# Substitutions in a nanobody designed against a Dabb family protein

The target was a Dabb family protein from Alphaproteobacteria.

Target sequence: MRASLLAGTLALASCAMSVQAEPDTEPHLTHNVFFELKDKDETAVQSLVDACYEYLAPHEGIVYFSAGPRHTDYKREVNDLNFDVALTIVFEDTAAQDAYQVTEPHLQFIEEFNENWASVRVFDSLAPSGSD

Starting nanobody, numbered sequentially rather than by an antibody scheme: QVQLQESGGGLVQPGGSLRLSCAASGFTDGELFTSWVRQAPGEGREWVSVIERESGPIYYVDSVKGRFTIARDNVKNTLYLLMDSLKSDDTAVYYCAKITLTPGGLIQLYWGQGTQVTVSS

All structures and binding effects described here were predicted by computation and await testing at the bench.

1. Threonine in place of the nanobody's Phe33 (CDR1), with isoleucine in place of Leu109 (CDR3), ranked about level with the starting design, which remained the baseline. Phe33 had rested against target Gln101, Val102, His106 and Leu107, whereas the small threonine only grazed Gln101 and Leu107. Ile109 kept the leucine's contact with target Glu111 and also reached Ile110 and Asn114. A loss at one site may have offset a gain at the other.

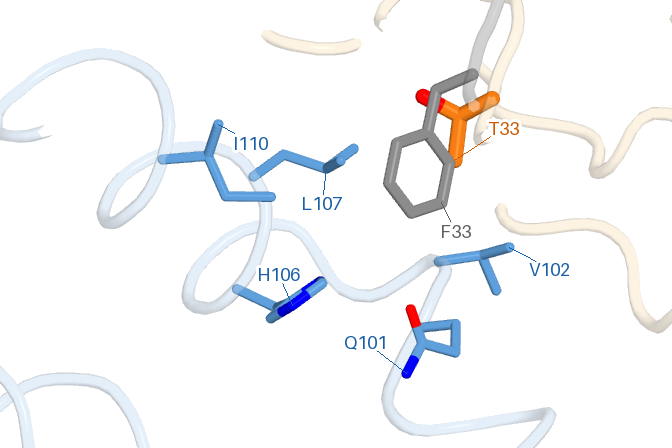
Threonine (orange) in place of nanobody Phe33 (gray), with target Gln101, Val102, His106 and Leu107 (blue). The close-ups each come from a single predicted structure, whose polar contacts are dashed; the text goes by what most predictions agree on, which may be fewer bonds.

2. Alanine in place of Pro57 (CDR2) was predicted to be helpful, and this variant became the baseline. Like proline, alanine lay against target Asp98 and Val102, and nanobody Ser55 now met Asp98 as well. Removing the proline ring, which restricts the backbone, may have let the loop settle more closely on the target helix.

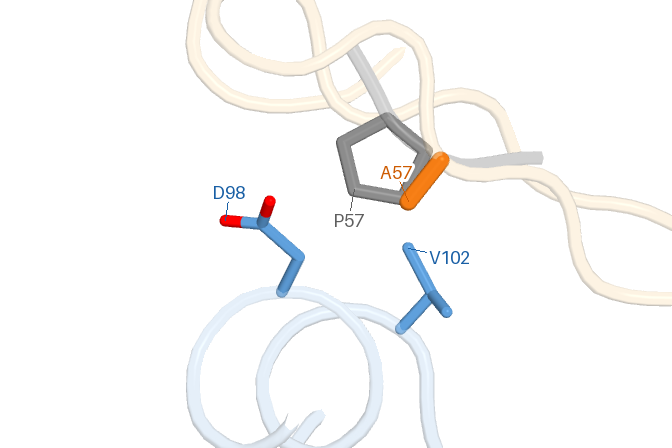
Alanine in place of nanobody Pro57, beside target Asp98 and Val102.

3. Leucine in place of Phe33 was predicted to be harmless but brought no gain, so the baseline stood. Of the ring's target partners, leucine retained only Leu107, and nanobody Ile107 lost contact with target Asn114. A smaller hydrophobic side chain apparently sufficed at position 33.

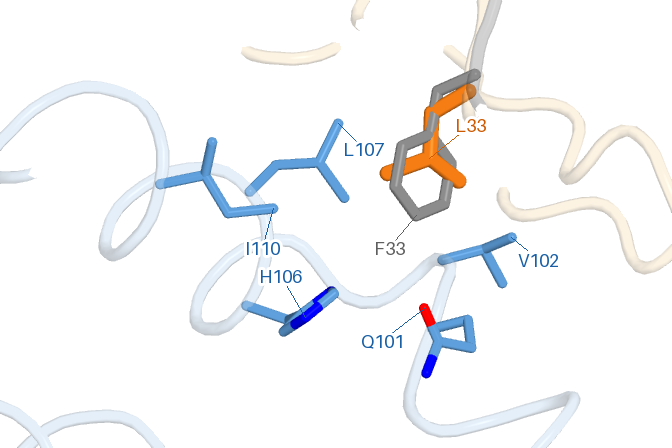
Leucine in place of nanobody Phe33, near target Gln101, Val102, His106 and Leu107.

4. Tyrosine in place of Leu109 left the ranking essentially unchanged and was not kept. Packing against target Glu111 gave way to a hydrogen bond with that residue's backbone. Nanobody Leu106 gained contact with target Ala118, while nanobody Phe33 and Ile99 parted from target His106 and Ile110, respectively. These gains and losses may have cancelled.

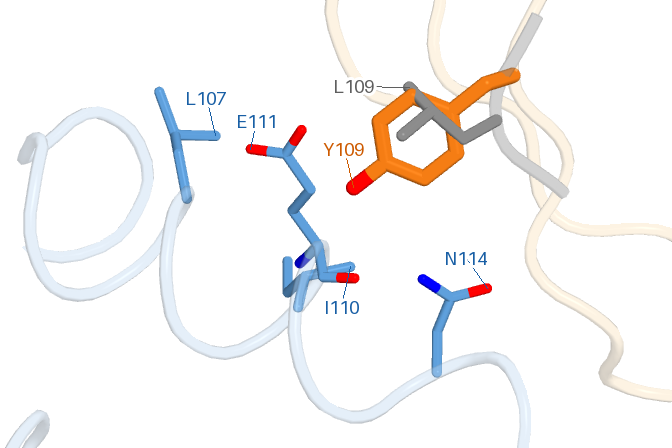
Tyrosine in place of nanobody Leu109, near target Ile110, Glu111 and Asn114.

5. With isoleucine in place of both Glu52 and Ala57 (CDR2), the nanobody was predicted to bind far worse than the baseline. Ile52 removed a negative charge close to target Asp98 and lay against Gln101 and Val102, which looked favorable. However, Ile57 kept target Asp98 but lost Val102, and nanobody Ser55 and Phe33 separated from target Asp98 and His106, respectively. The β-branched side chains may have crowded the loop, although neither substitution could be blamed individually.

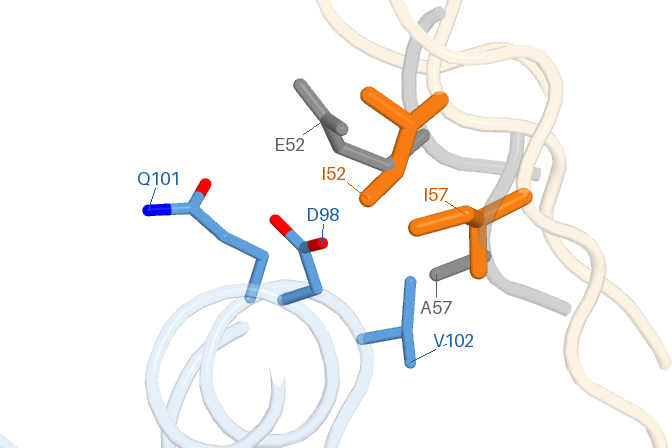
Isoleucine in place of nanobody Glu52 and Ala57, with target Asp98, Gln101 and Val102.

6. Threonine in place of Gly105 and tyrosine in place of Ile107, both in CDR3, together ranked far worse than the baseline. Thr105 preserved the backbone-to-backbone hydrogen bond with Val120 on a target strand. Tyr107 stayed against target Trp117 and Val120 but exchanged Asn114 for Ile110. These modest changes did not explain so large a drop. The loop may have needed glycine's flexibility or accommodated the aromatic ring poorly.

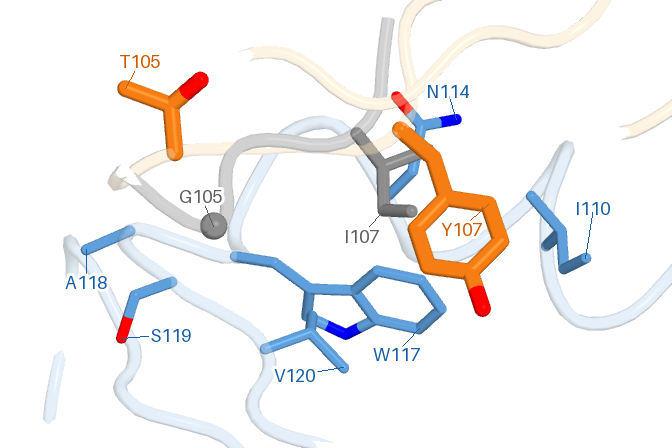
Threonine in place of nanobody Gly105 and tyrosine in place of Ile107, with target Ile110, Asn114, Trp117 and Val120.

7. Tryptophan in place of Glu52 was predicted to be very harmful. It removed the like-charge pairing with target Asp98, but the complex could not be modelled reliably, leaving no new contacts to interpret. The indole ring was plausibly too large for this position.

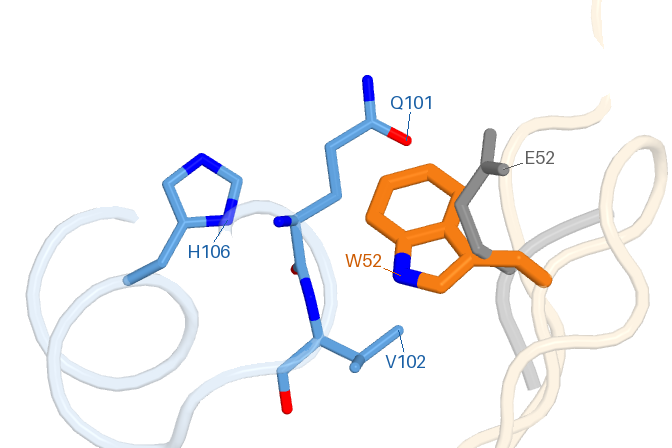
Tryptophan in place of nanobody Glu52, with target Gln101, Val102 and His106.

8. A CDR3 variant with tryptophan in place of Leu106 and histidine in place of Leu109 ranked far below the baseline. Leu106 had only brushed target Trp117 and Ala118, whereas tryptophan pressed against Lys38 and Ala118. His109 kept target Glu111 and added packing and a hydrogen bond with Asn114. The added contacts did not account for the result, which may have reflected the cost of fitting a bulky ring or partly burying a polar one.

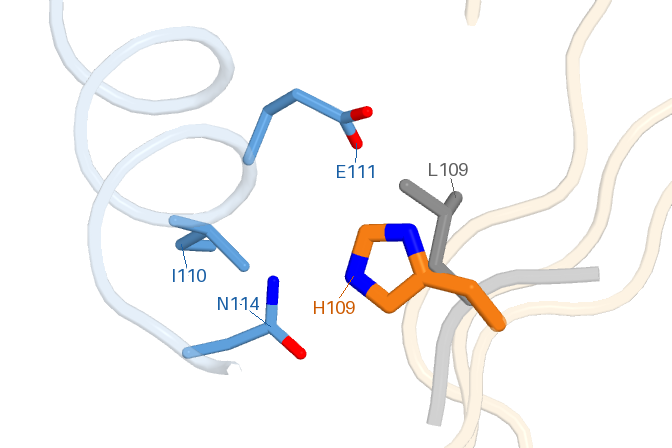
Histidine in place of nanobody Leu109, near target Ile110, Glu111 and Asn114.

9. Asparagine in place of Ile107 made predicted binding far worse. Isoleucine had nestled against target Asn114, Trp117 and Val120, but asparagine held only Asn114, hydrogen bonding to its backbone. Nanobody Gly105 lost its backbone bond to target Val120, and nanobody Ile99 left target Ile110. Nanobody Glu52 no longer sat near target Asp98, which did not rescue the variant. This single substitution suggested that the aliphatic side chain of Ile107 anchored CDR3 against the target.

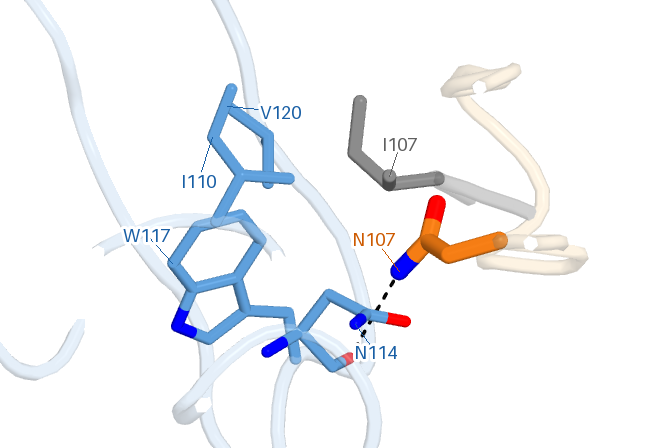
Asparagine in place of nanobody Ile107, with target Asn114, Trp117 and Val120.

10. Histidine in place of Phe33, combined with isoleucine in place of Leu106, was predicted to be strongly harmful. His33 kept target Leu107 and hydrogen bonded to the backbone of Gln101, but gave up the phenylalanine's other packing. Ile106 remained peripheral, while nanobody Ile107 and Glu52 moved away from target Asn114 and Asp98, respectively. A polar ring may have suited this largely hydrophobic patch poorly, though histidine was not tested alone.

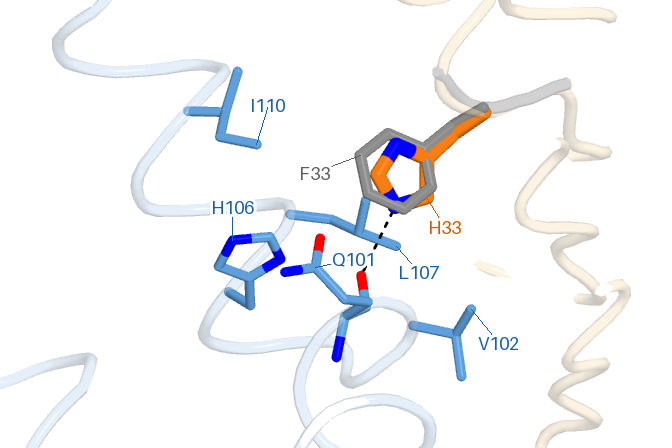
Histidine in place of nanobody Phe33, near target Gln101, Val102, His106 and Leu107.

11. The variant carrying tryptophan in place of Phe33 and tyrosine in place of Ile107 ranked much worse than the baseline. Trp33 lost target Val102 but covered Gln101, His106, Leu107 and Ile110 and hydrogen bonded to the Gln101 backbone. Tyr107 retained target Trp117 and Val120 without Asn114, and nanobody Glu52 drew away from target Asp98. Tyr107 was shared with variant 6, making it a reasonable suspect, but neither variant isolated it.

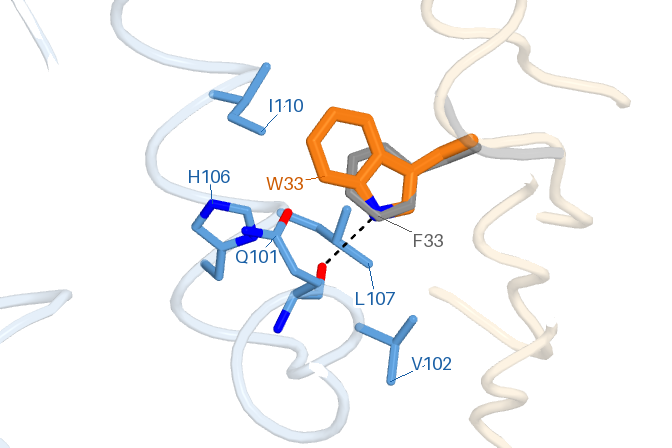
Tryptophan in place of nanobody Phe33, near target Gln101, His106, Leu107 and Ile110.

12. With methionine in place of Leu101 (CDR3) and isoleucine in place of Leu109, the nanobody was predicted to bind better, and both substitutions entered the baseline. Met101, like leucine, only skimmed target Val120. Ile109 again extended from target Glu111 to Ile110 and Asn114, suggesting that its branching fitted the helix surface well. Although that was the visible gain, Ile109 had brought no net improvement in variant 1, and a contribution from methionine could not be excluded.

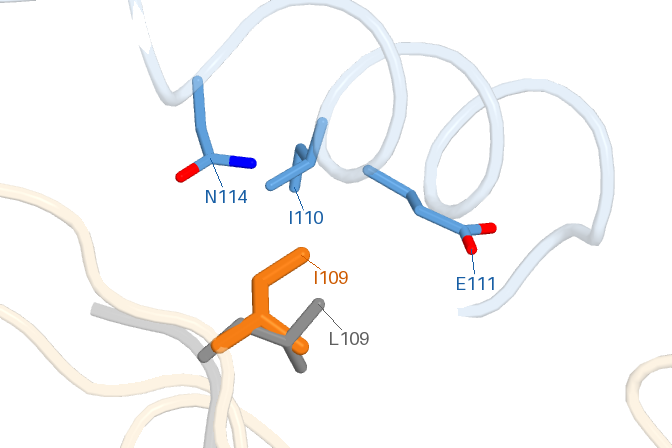
Isoleucine in place of nanobody Leu109, with target Ile110, Glu111 and Asn114.

13. Threonine in place of Phe33, now paired with lysine in place of Ile58 (CDR2), ranked worse than the new baseline. Threonine again reduced the ring's broad packing to glancing contact with target Gln101 and Leu107. Position 58 scarcely reached target Val102 with either side chain, and nanobody Glu52 was no longer close to target Asp98. The lost packing offered the simplest explanation, consistent with a trade-off in variant 1, although the lysine may also have mattered.

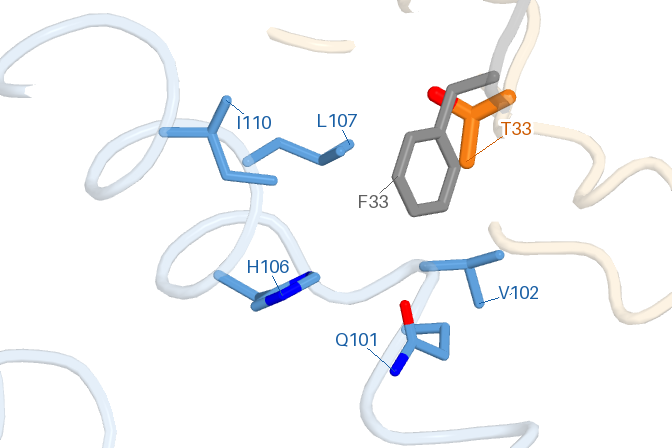
Threonine in place of nanobody Phe33, beside target Gln101, Val102, His106 and Leu107.

14. Threonine in place of Ser55 and valine in place of Tyr59, both in CDR2, were predicted to be neutral as a pair and were not retained. Val59 maintained the tyrosine's contact with target Val102, while Thr55 largely withdrew from target Asp98. Nanobody Phe33 and Val50 lost target Val102, and nanobody Ala57 lost target Asp98. These contacts appeared able to loosen at little net cost.

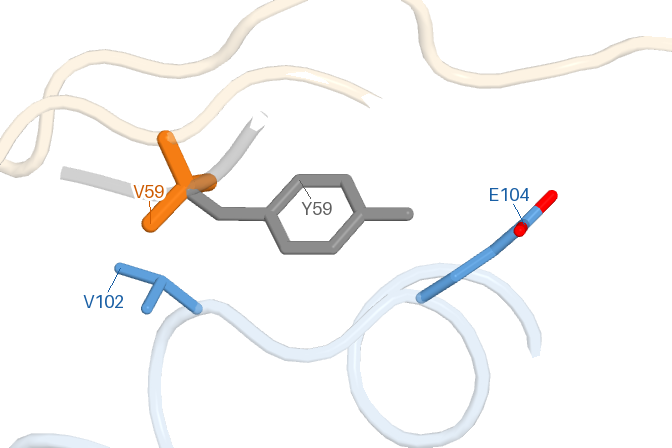
Valine in place of nanobody Tyr59, with target Val102 and Glu104.

15. Aspartate in place of Glu52, together with glycine in place of Tyr59, ranked better, and the variant became the baseline. The shorter acid no longer lay close to target Asp98 and only lightly met Gln101 and Val102, while Gly59 gave up most of the contact with target Val102. In the nanobody framework, Arg45 and Trp47 gained packing against target Glu111, and Trp47 also hydrogen bonded to it. Nanobody Phe33, Trp47 and Ile109 lost target Val102, Glu104 and Ile110, respectively. Less repulsion and less bulk in CDR2 may have let the framework settle toward Glu111, but the two effects could not be separated.

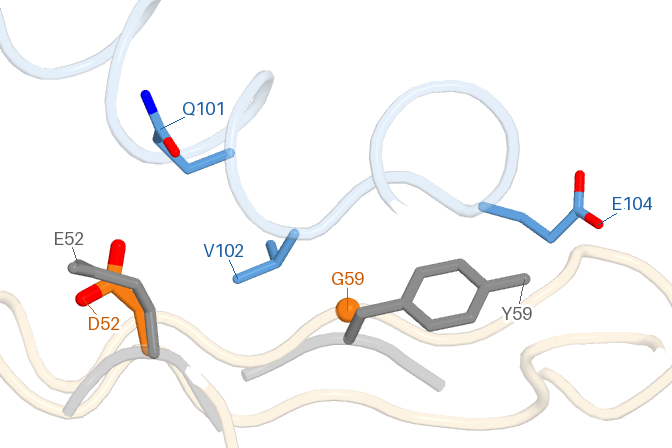
Aspartate in place of nanobody Glu52 and glycine in place of Tyr59, with target Gln101, Val102 and Glu104.

16. Serine in place of Thr102 (CDR3) and isoleucine in place of Leu106 made no appreciable difference to predicted binding, and neither was kept. Nanobody position 102 had no consistent target partner before or after. Leu106 had grazed target Lys38, Trp117 and Ala118, and isoleucine grazed only Ala118. These conservative substitutions were probably tolerated because they lay at the margin of the interface.

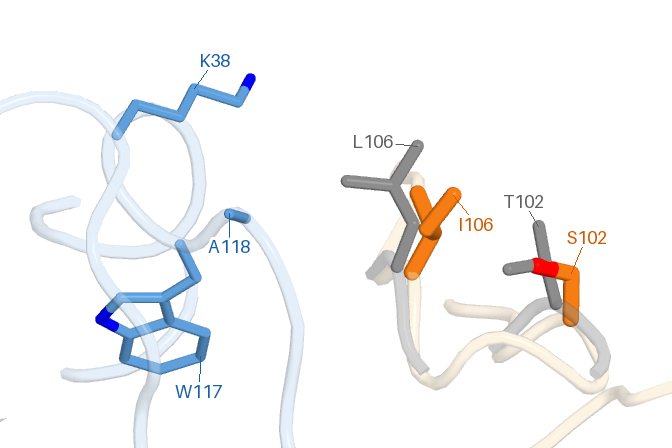
Serine in place of nanobody Thr102 and isoleucine in place of Leu106, with target Lys38, Trp117 and Ala118.

17. Asparagine in place of Ser55 ranked on a par with the baseline and was not adopted. Where serine had rested against target Asp98, the amide formed a hydrogen bond to it, but nanobody Ala57 lost its contacts with target Asp98 and Val102. The new bond may simply have compensated for the lost packing.

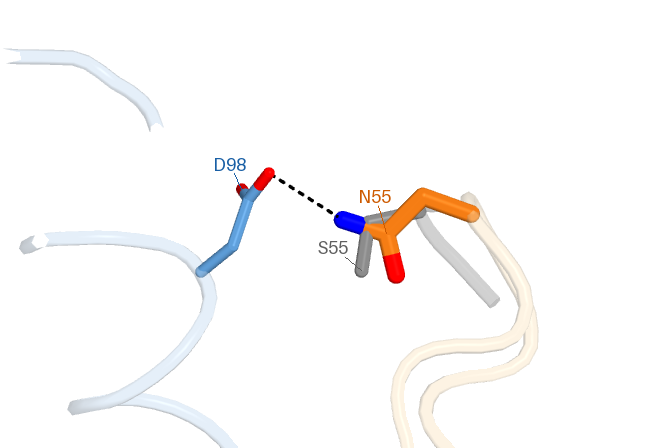
Asparagine in place of nanobody Ser55, beside target Asp98.

The best design overall was variant 15, which differed from the starting nanobody by Asp52, Ala57, Gly59, Met101 and Ile109. It ranked far better than the start, and its interface was predicted with confidence.

Final nanobody: QVQLQESGGGLVQPGGSLRLSCAASGFTDGELFTSWVRQAPGEGREWVSVIDRESGAIGYVDSVKGRFTIARDNVKNTLYLLMDSLKSDDTAVYYCAKITMTPGGLIQIYWGQGTQVTVSS

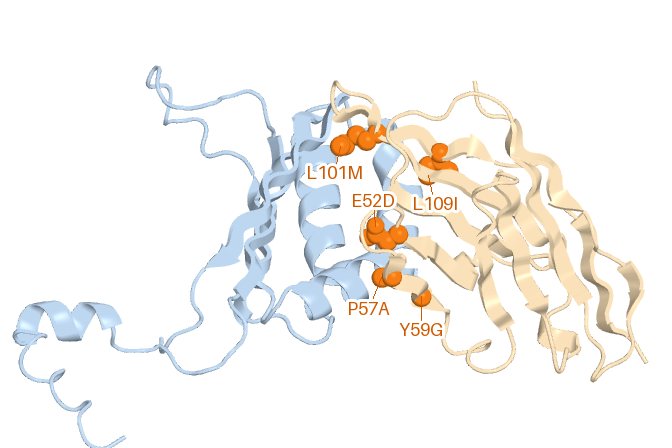
The final complex, with the target in pale blue, the nanobody in pale orange and the substituted side chains as orange spheres.

The predictions favored a binder that laid hydrophobic side chains along the target's helical surface and held CDR3 against the adjoining strand. Nanobody Phe33 covered target Gln101, His106 and Leu107, while nanobody Val50 met target Val102 and Leu107, and nanobody Ile99 met target Ile110. Position 33 was best served by phenylalanine or leucine. In CDR3, the preferred arrangement had Ile107 against target Asn114 and Trp117, Ile109 against target Glu111 and Asn114, and Gly105 paired with the backbone of target Val120. The framework, which was never varied, surrounded target Glu111 with a salt bridge from Arg45, a hydrogen bond from Trp47 and packing from Trp111. Opposite target Asp98 and Val102, the predictions favored small CDR2 residues: alanine at 57, and aspartate at 52 combined with glycine at 59.

The clearest choices to avoid were tryptophan at nanobody position 52 and asparagine at 107, each predicted to be very harmful alone. Paired substitutions also cast doubt on isoleucine at 52 and 57, tyrosine at 107, threonine at 105, polar or larger residues at 33, and tryptophan at 106 with histidine at 109. An extra hydrogen bond or a larger side chain did not reliably improve predicted binding, which appeared to depend more on a compact CDR2 and on preserving the hydrophobic anchors.